# Tuning a minibinder against a BrnT family toxin

The surface that this minibinder covered on its target, a BrnT family toxin from Gammaproteobacteria, was rich in lysine and arginine, whose side chains offer positive tips for salt bridges and long stems for packing.

Target sequence: MNYEWDEKKRAANLEKHGLDFLSAIEVLESAELLVVRDNRKDYGEERLIAYGCLNNRVYVVVYVQRRPKVVRLISFRKANRREVMFYETALSRGT

Starting binder sequence: GLSVAEKYEIIDEMPDDTEDLLNKADEYLEQAESASGAEARRLIDKAEALLNQAEALGRELEAFAGKPFKYLRNFLRDLRAEVAQKRAQQ

Co-folded model of the target and the binder:
């Protein structure tokens, strides 16, 4: 899997959230990943939301599957309370 | 006017910025659940200030995009209801 990003978005994400896109790769490669379509906003492109857990913390990665082996990272942040509940509920049903 | 690239960048980033404000308000309201008295009031006030900013930015986003962002509207609505509930308990 190859990962790419816009450097302006990486720098902005690091400034806003204190999180490096390299750590988002760890989330995307985690064993208990939940992926849904990003329907929160109407984009000109199809975006996906991955929820994954690192060090007992749920994270959110927004990305685009550009090609079968190419993922473009858009944003990376900690999950909010609603997202943690969603992830934990979905994971308990899928396990 | 704005170039095509600049318009695309705004549409891509304004929803994220609005959501960031809502997520920060969510954090303050979570902290307020474990606080009391003046500390709880300060956390609720910080959350409400962020909700006001998110609402203003969200209105600009919807005007620019020409359409509503229902996820952001619903999130804002729910957090405002939580603020009102917590203030009534003060």
């Amino acid at each position: 899997m190859n990962y790419e990003w816009d450097e302006k978005k990486r720098a902005a994400n690091l400034e806003k959230h204190g999180l490096d896109f390299l750590s988002a790769i760890e989330v995307l490669e985690s064993a208990e990943l939940l992926v849904v379509r990003d329907n929160r906003k109407d984009y000109g492109e199809e975006r996906l939301i991955a929820y994954g857990c690192l060090n007992n913390r749920v994270y959110v990665v927004v990305y685009v599957q550009r090609r079968p082996k190419v993922v473009r990272l858009i944003s990376f942040r900690k999950a909010n309370r609603r997202e943690v509940m969603f992830y934990e509920t979905a994971l308990s049903r899928g396990t | 006017g704005l170039s095509v690239a600049e318009k695309y960048e705004i549409i891509d980033e304004m929803p994220d910025d609005t959501e960031d404000l809502l997520n920060k308000a969510d954090e303050y309201l979570e902290q307020a659940e474990s606080a009391s008295g003046a500390e709880a009031r300060r956390l609720i006030d910080k959350a409400e200030a962020l909700l006001n900013q998110a609402e203003a930015l969200g209105r600009e986003l919807e005007a620019f995009a020409g359409k509503p962002f229902k996820y952001l509207r619903n999130f804002l609505r729910d957090l405002r209801a939580e603020v009102a509930q917590k203030r009534a308990q003060q």

The site included the toxin's helical Lys16, a loop bearing Arg40, Lys41, Tyr43 and Arg47, and a stretch running from Arg77 on a strand through Asn80 to helical Arg81 and Arg82. The binder faced it mainly with helices 1 and 3. All structures and effects here are computed predictions, untested by experiment.

## Round 1: P15F+A81E

With P15F+A81E on the binder, predicted affinity increased greatly over the starting design. In helix 1, Pro15 had rested against the toxin's Lys41, whereas Phe15 covered Arg40 too, and the binder's Asp12 gained a salt bridge to Lys41. An aromatic ring plausibly suited those long side chains, and removing proline may have steadied the helix. Glu81 in helix 3, like the alanine before it, made no lasting target contact, though its contribution was not isolated. This variant became the current lead.

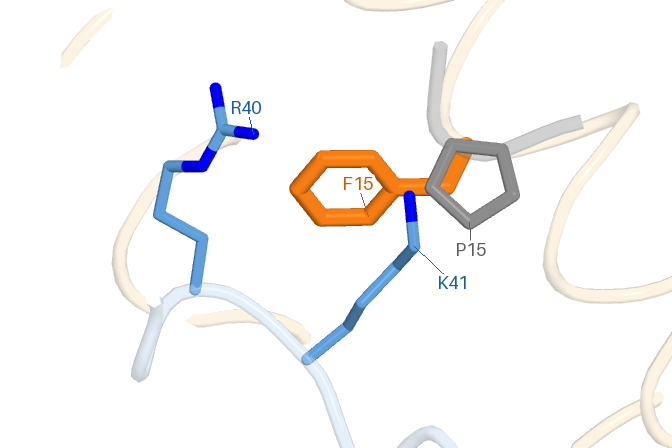
P15F beside the toxin's Arg40 and Lys41, with the old side chain gray, the new one orange and target residues blue. Each close-up shows one of several predicted models, with close polar atoms joined by dashes; the description keeps to bonds found in a majority of the models.

## Round 2: D16E+Q85R

Applied to the current lead, D16E+Q85R was binding-neutral in the prediction. In helix 1, Glu16 exchanged the aspartate's salt bridge with target Lys41 for glancing contact with Lys9 and Lys16, suggesting that bridge was dispensable. Position 85 in helix 3 engaged the toxin in neither form. The lead stood.

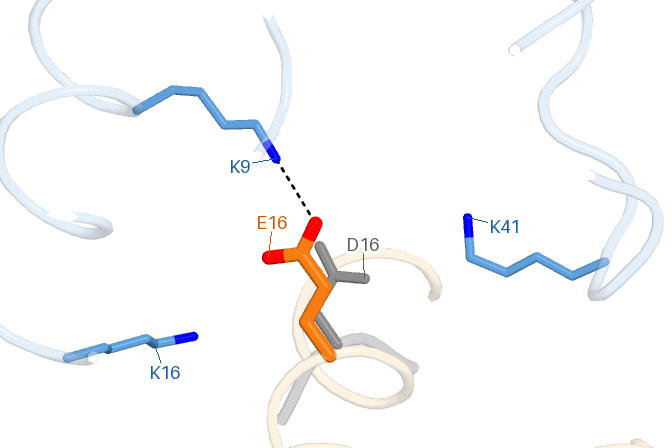
D16E near the toxin's Lys9, Lys16 and Lys41.

## Round 3: D16T+E82F

The D16T+E82F variant's predicted affinity decreased sharply, and it was dropped. The binder's Thr16 lost the bridge to target Lys41 and only grazed Lys16. In helix 3, Phe82 gave up the salt bridge to target Arg81, while Asp26 in helix 1 lost its packing and hydrogen bond there. Since the Lys41 bridge had seemed expendable, disruption around Arg81 was the likelier cause.

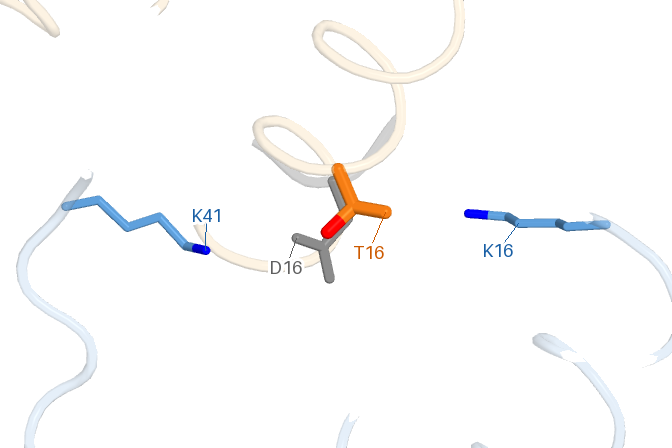
D16T near the toxin's Lys16 and Lys41.

## Round 4: Y8F+E19R

Under Y8F+E19R, computed affinity went down steeply, and the lead was retained. In helix 1, Tyr8 had leaned on target Tyr43, and Glu19 had bridged Arg40 and Arg77 despite the toxin's nearby Glu83. The variant could not be placed reliably, so its contacts were unknown, but an arginine facing target arginines would probably be repelled.

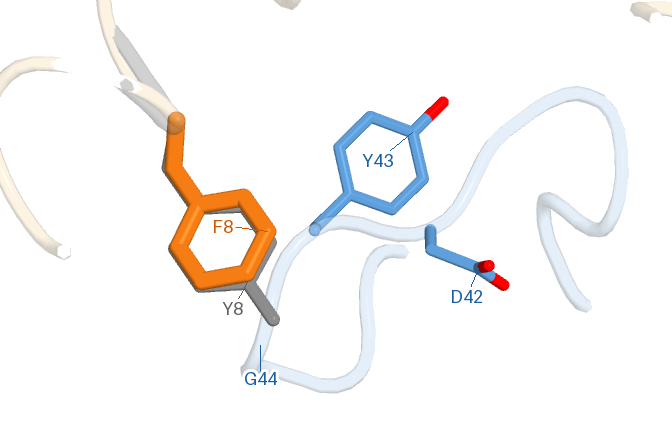
Y8F, laid onto the earlier design's pose, near the toxin's Asp42, Tyr43 and Gly44.

## Round 5: Y8R+D16E+D78E

With Y8R+D16E+D78E, modelled affinity increased relative to the current lead. In helix 3, the longer Glu78 kept the salt bridge to target Arg82 and added packing against it, a possible source of the gain. Elsewhere contacts thinned: the binder's Arg8 merely brushed Tyr43 and Gly44, its Glu16 again lost the Lys41 bridge, and its Asp12 parted from Lys9. All three swaps were carried forward.

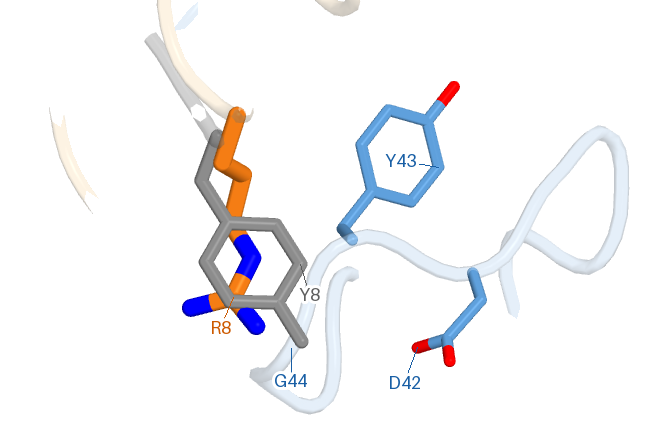
Y8R beside the toxin's Asp42, Tyr43 and Gly44.

## Round 6: D12N+L79D

Applied to the current lead, D12N+L79D was predicted to disfavor binding and was set aside. In helix 1, neutral Asn12 replaced salt bridges to target Lys41 and Arg47 with a hydrogen bond to Lys41. In helix 3, Asp79 gained a bridge to target Arg82, but the binder's Glu78 and Asp26 loosened their hold on Arg82 and Arg81, respectively. The new charge pair apparently could not repay those losses.

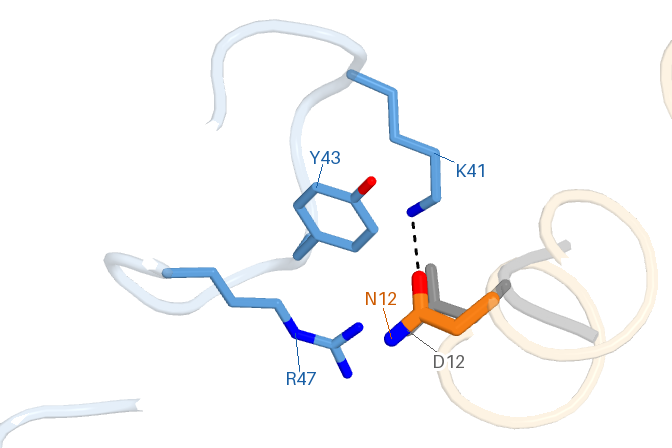
D12N among the toxin's Lys41, Tyr43 and Arg47.

## Round 7: E16N+D26P+E33F

The E16N+D26P+E33F variant's expected affinity fell far below that of the lead, which stayed in place. All three swaps removed acids from helix 1, where Asp26 and Glu33 had paired with target Arg81. No dependable bound arrangement emerged, leaving lost charge and a helix distorted by proline as plausible explanations.

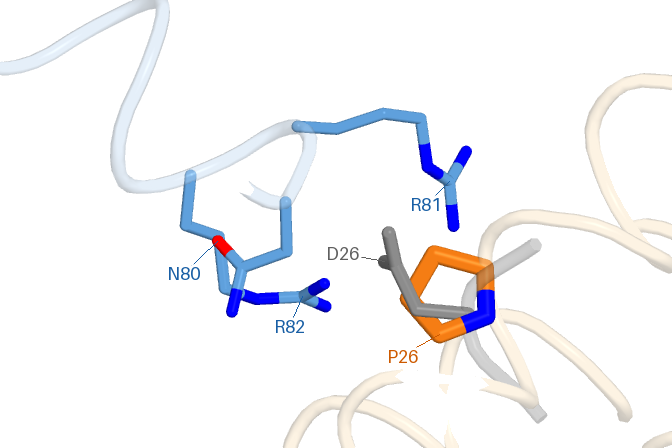
D26P, laid onto the earlier design's pose, near the toxin's Asn80, Arg81 and Arg82.

## Round 8: E30A+F75N

Under E30A+F75N, predicted affinity held steady. Ala30 in helix 1 lay against target Arg81 as the glutamate had, while Asn75 in helix 3 hydrogen-bonded to target Arg82 where the phenylalanine had packed. Both positions seemed tolerant, but neither swap was kept.

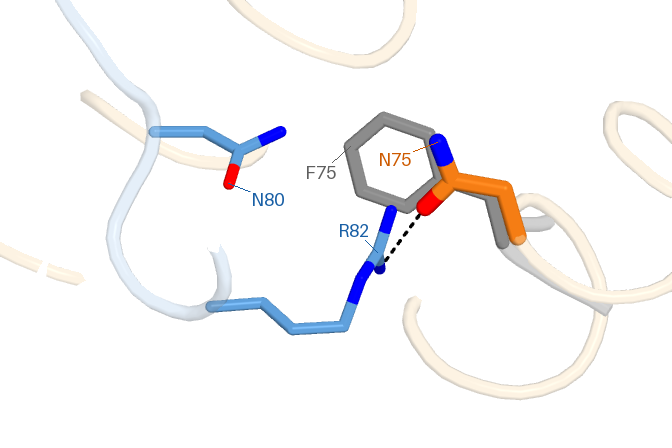
F75N beside the toxin's Asn80 and Arg82.

## Round 9: A32L+L50V

With A32L+L50V on the binder, computed affinity increased, giving a new lead. Neither position 32 in helix 1 nor position 50 in helix 2 contacted the toxin consistently, before or after. The contacts did not explain the gain, though altered packing within the binder might have contributed.

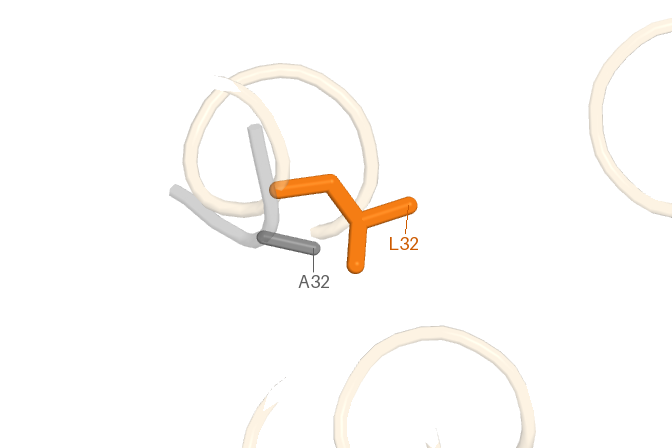
A32L, with no target residue close enough to be drawn.

## Round 10: D12I+F15Q

Applied to the current lead, D12I+F15Q disfavored binding in the model and was not adopted. The binder's Ile12 traded bridges to target Lys41 and Arg47 for packing against Lys41 and Tyr43. Its Gln15 still met Lys41 but hydrogen-bonded to the backbone of Arg40 instead of packing against that residue. The binder's Glu19 also switched from Arg40 and Arg77 to Lys41, so weaker pairing with the toxin's arginines may have been the cost.

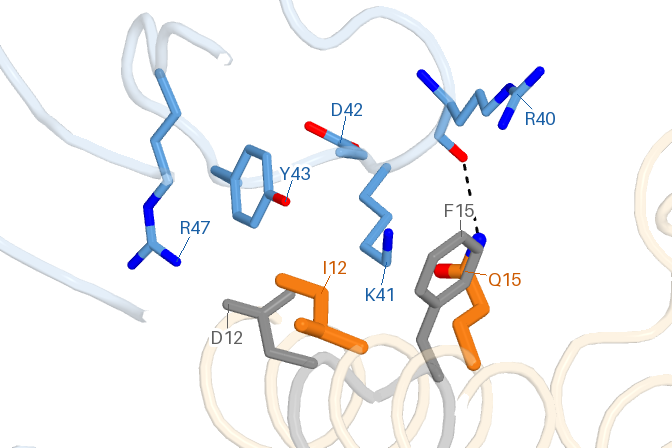
D12I+F15Q beside the toxin's Arg40, Lys41, Asp42, Tyr43 and Arg47.

## Round 11: F15Q+E33W

The F15Q+E33W variant's predicted affinity decreased greatly, leaving the lead unchanged. The binder's Gln15 again replaced ring packing at Arg40 with a backbone hydrogen bond, its Glu19 lost Arg77, and its loop residue Phe69 left Lys41. Binder position 33, which had only skimmed Arg81 in this lead, made no stable contact as tryptophan. The recurring losses cast suspicion on Gln15 without isolating it.

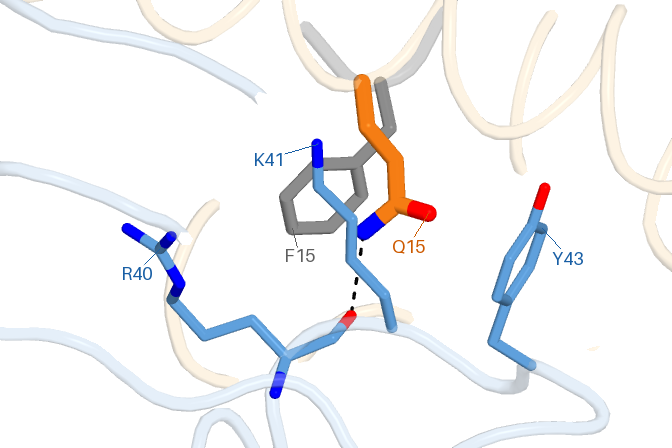
F15Q beside the toxin's Arg40, Lys41 and Tyr43.

## Round 12: F15V+E78D

Under F15V+E78D, modelled affinity went down sharply, and both swaps were discarded. The binder's Val15 reached Lys41 but not Arg40, and its Glu19 again lost Arg77, while its shortened Asp78 still bridged Arg82. Hydrophobicity alone seemed insufficient at position 15, although the shorter acid may have shared the blame.

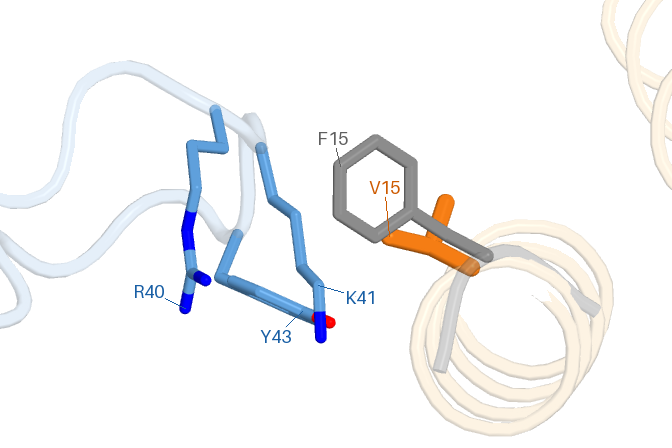
F15V beside the toxin's Arg40, Lys41 and Tyr43.

## Round 13: D20E+D26Y

With D20E+D26Y, expected affinity decreased steeply, so the lead stood. In helix 1, Glu20 lost the aspartate's bridge to target Lys16 and just grazed His17. The binder's Tyr26 settled against Arg82, abandoning the salt bridge, packing and backbone hydrogen bond with target Arg81. Bridges from binder Glu19 to Arg77 and binder Glu82 to Arg81 also vanished, suggesting that the larger side chains disturbed the wider fit.

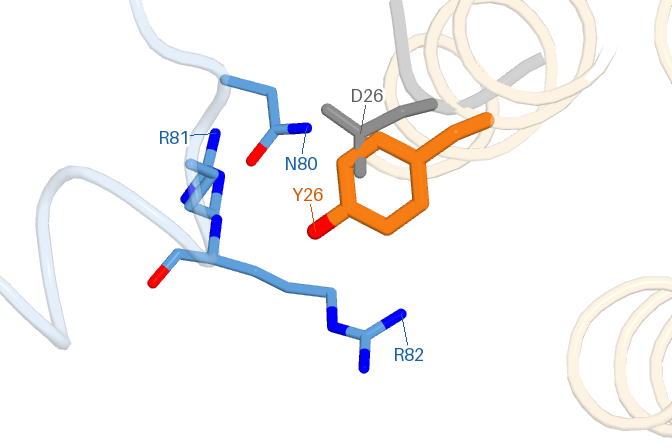
D26Y beside the toxin's Asn80, Arg81 and Arg82.

## Round 14: L29Q+E82D

Applied to the current lead, L29Q+E82D was predicted to weaken binding and was left behind. Position 29 in helix 1 still brushed target Arg81, and the binder's Asp82 still bridged it. The contacts gave no explanation, though both new residues generally favor helices less than those they replaced.

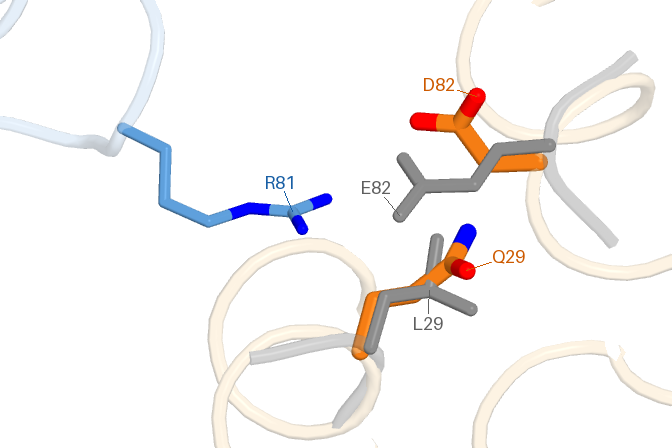
L29Q+E82D around the toxin's Arg81.

## Round 15: F69L+N74D

The F69L+N74D variant's computed affinity was maintained, and the lead did not change. In the binder's loop, Leu69 touched target Lys41 more lightly than phenylalanine had, but Ile11 in helix 1 now packed there, perhaps compensating. Position 74 in helix 3 found no regular partner on the toxin as either residue.

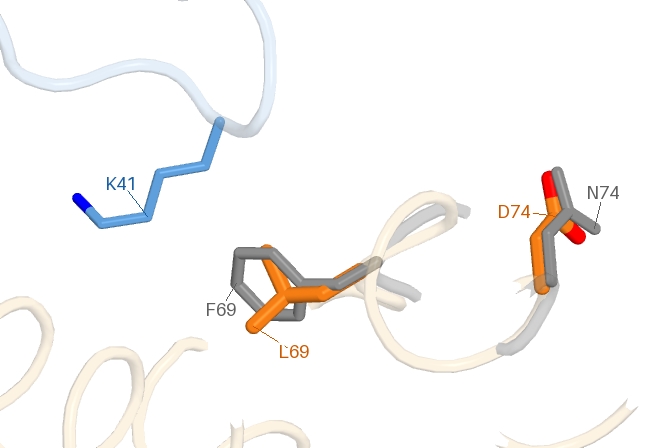
F69L+N74D with the toxin's Lys41.

## Round 16: E16Q+D26E

Under E16Q+D26E, predicted affinity went down greatly, and neither swap was kept. In this lead the binder's Glu16 bridged target Lys16, whereas neutral Gln16 only skimmed Lys16 and Arg47. The binder's Glu26 preserved the aspartate's interactions with Arg81 and added packing against Asn80. Lost charge was the visible suspect, but strain from the longer Glu26 could not be excluded.

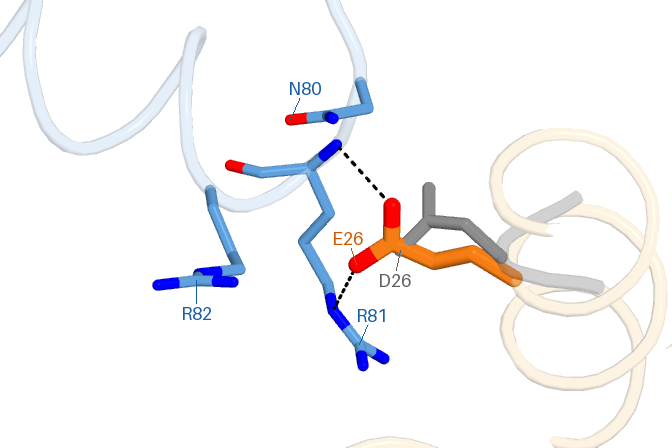
D26E beside the toxin's Asn80, Arg81 and Arg82.

## The resulting design and what the target wants

The best design was the lead from round 9, carrying Y8R+P15F+D16E+A32L+L50V+D78E+A81E. Its interface was modelled with confidence, and it was predicted to bind far better than the start.

Final binder sequence: GLSVAEKREIIDEMFEDTEDLLNKADEYLEQLESASGAEARRLIDKAEAVLNQAEALGRELEAFAGKPFKYLRNFLRELREEVAQKRAQQ

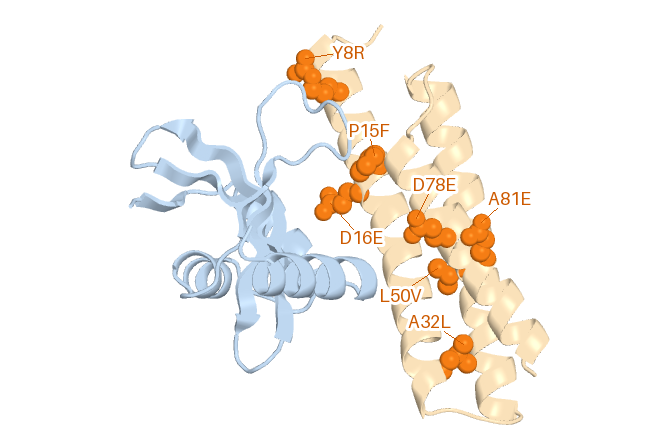
The final complex, with the target pale blue, the binder pale orange and side chains that differ from the start as orange spheres.

The predictions favored well-placed acids facing this basic surface. On binder helix 1, Asp12 paired with the toxin's Lys41 and Arg47, Glu16 and Asp20 with Lys16, Glu19 with Arg40 and Arg77, and Asp26 with Arg81, while Asn23 hydrogen-bonded to Asn80. On helix 3, glutamates at 78 and 82 reached target Arg82 and Arg81. Among these charges, the favored designs had an aromatic ring at binder position 15, spanning the toxin's Arg40 and Lys41. Binder positions 30, 69 and 75 appeared more forgiving.

Because swaps came in groups, each preference remained an inference. Overall, the predictions argued against neutralizing or reversing the bridging acids, replacing Phe15 with a smaller or polar residue, or changing Asp26, where even the variant with glutamate fared poorly.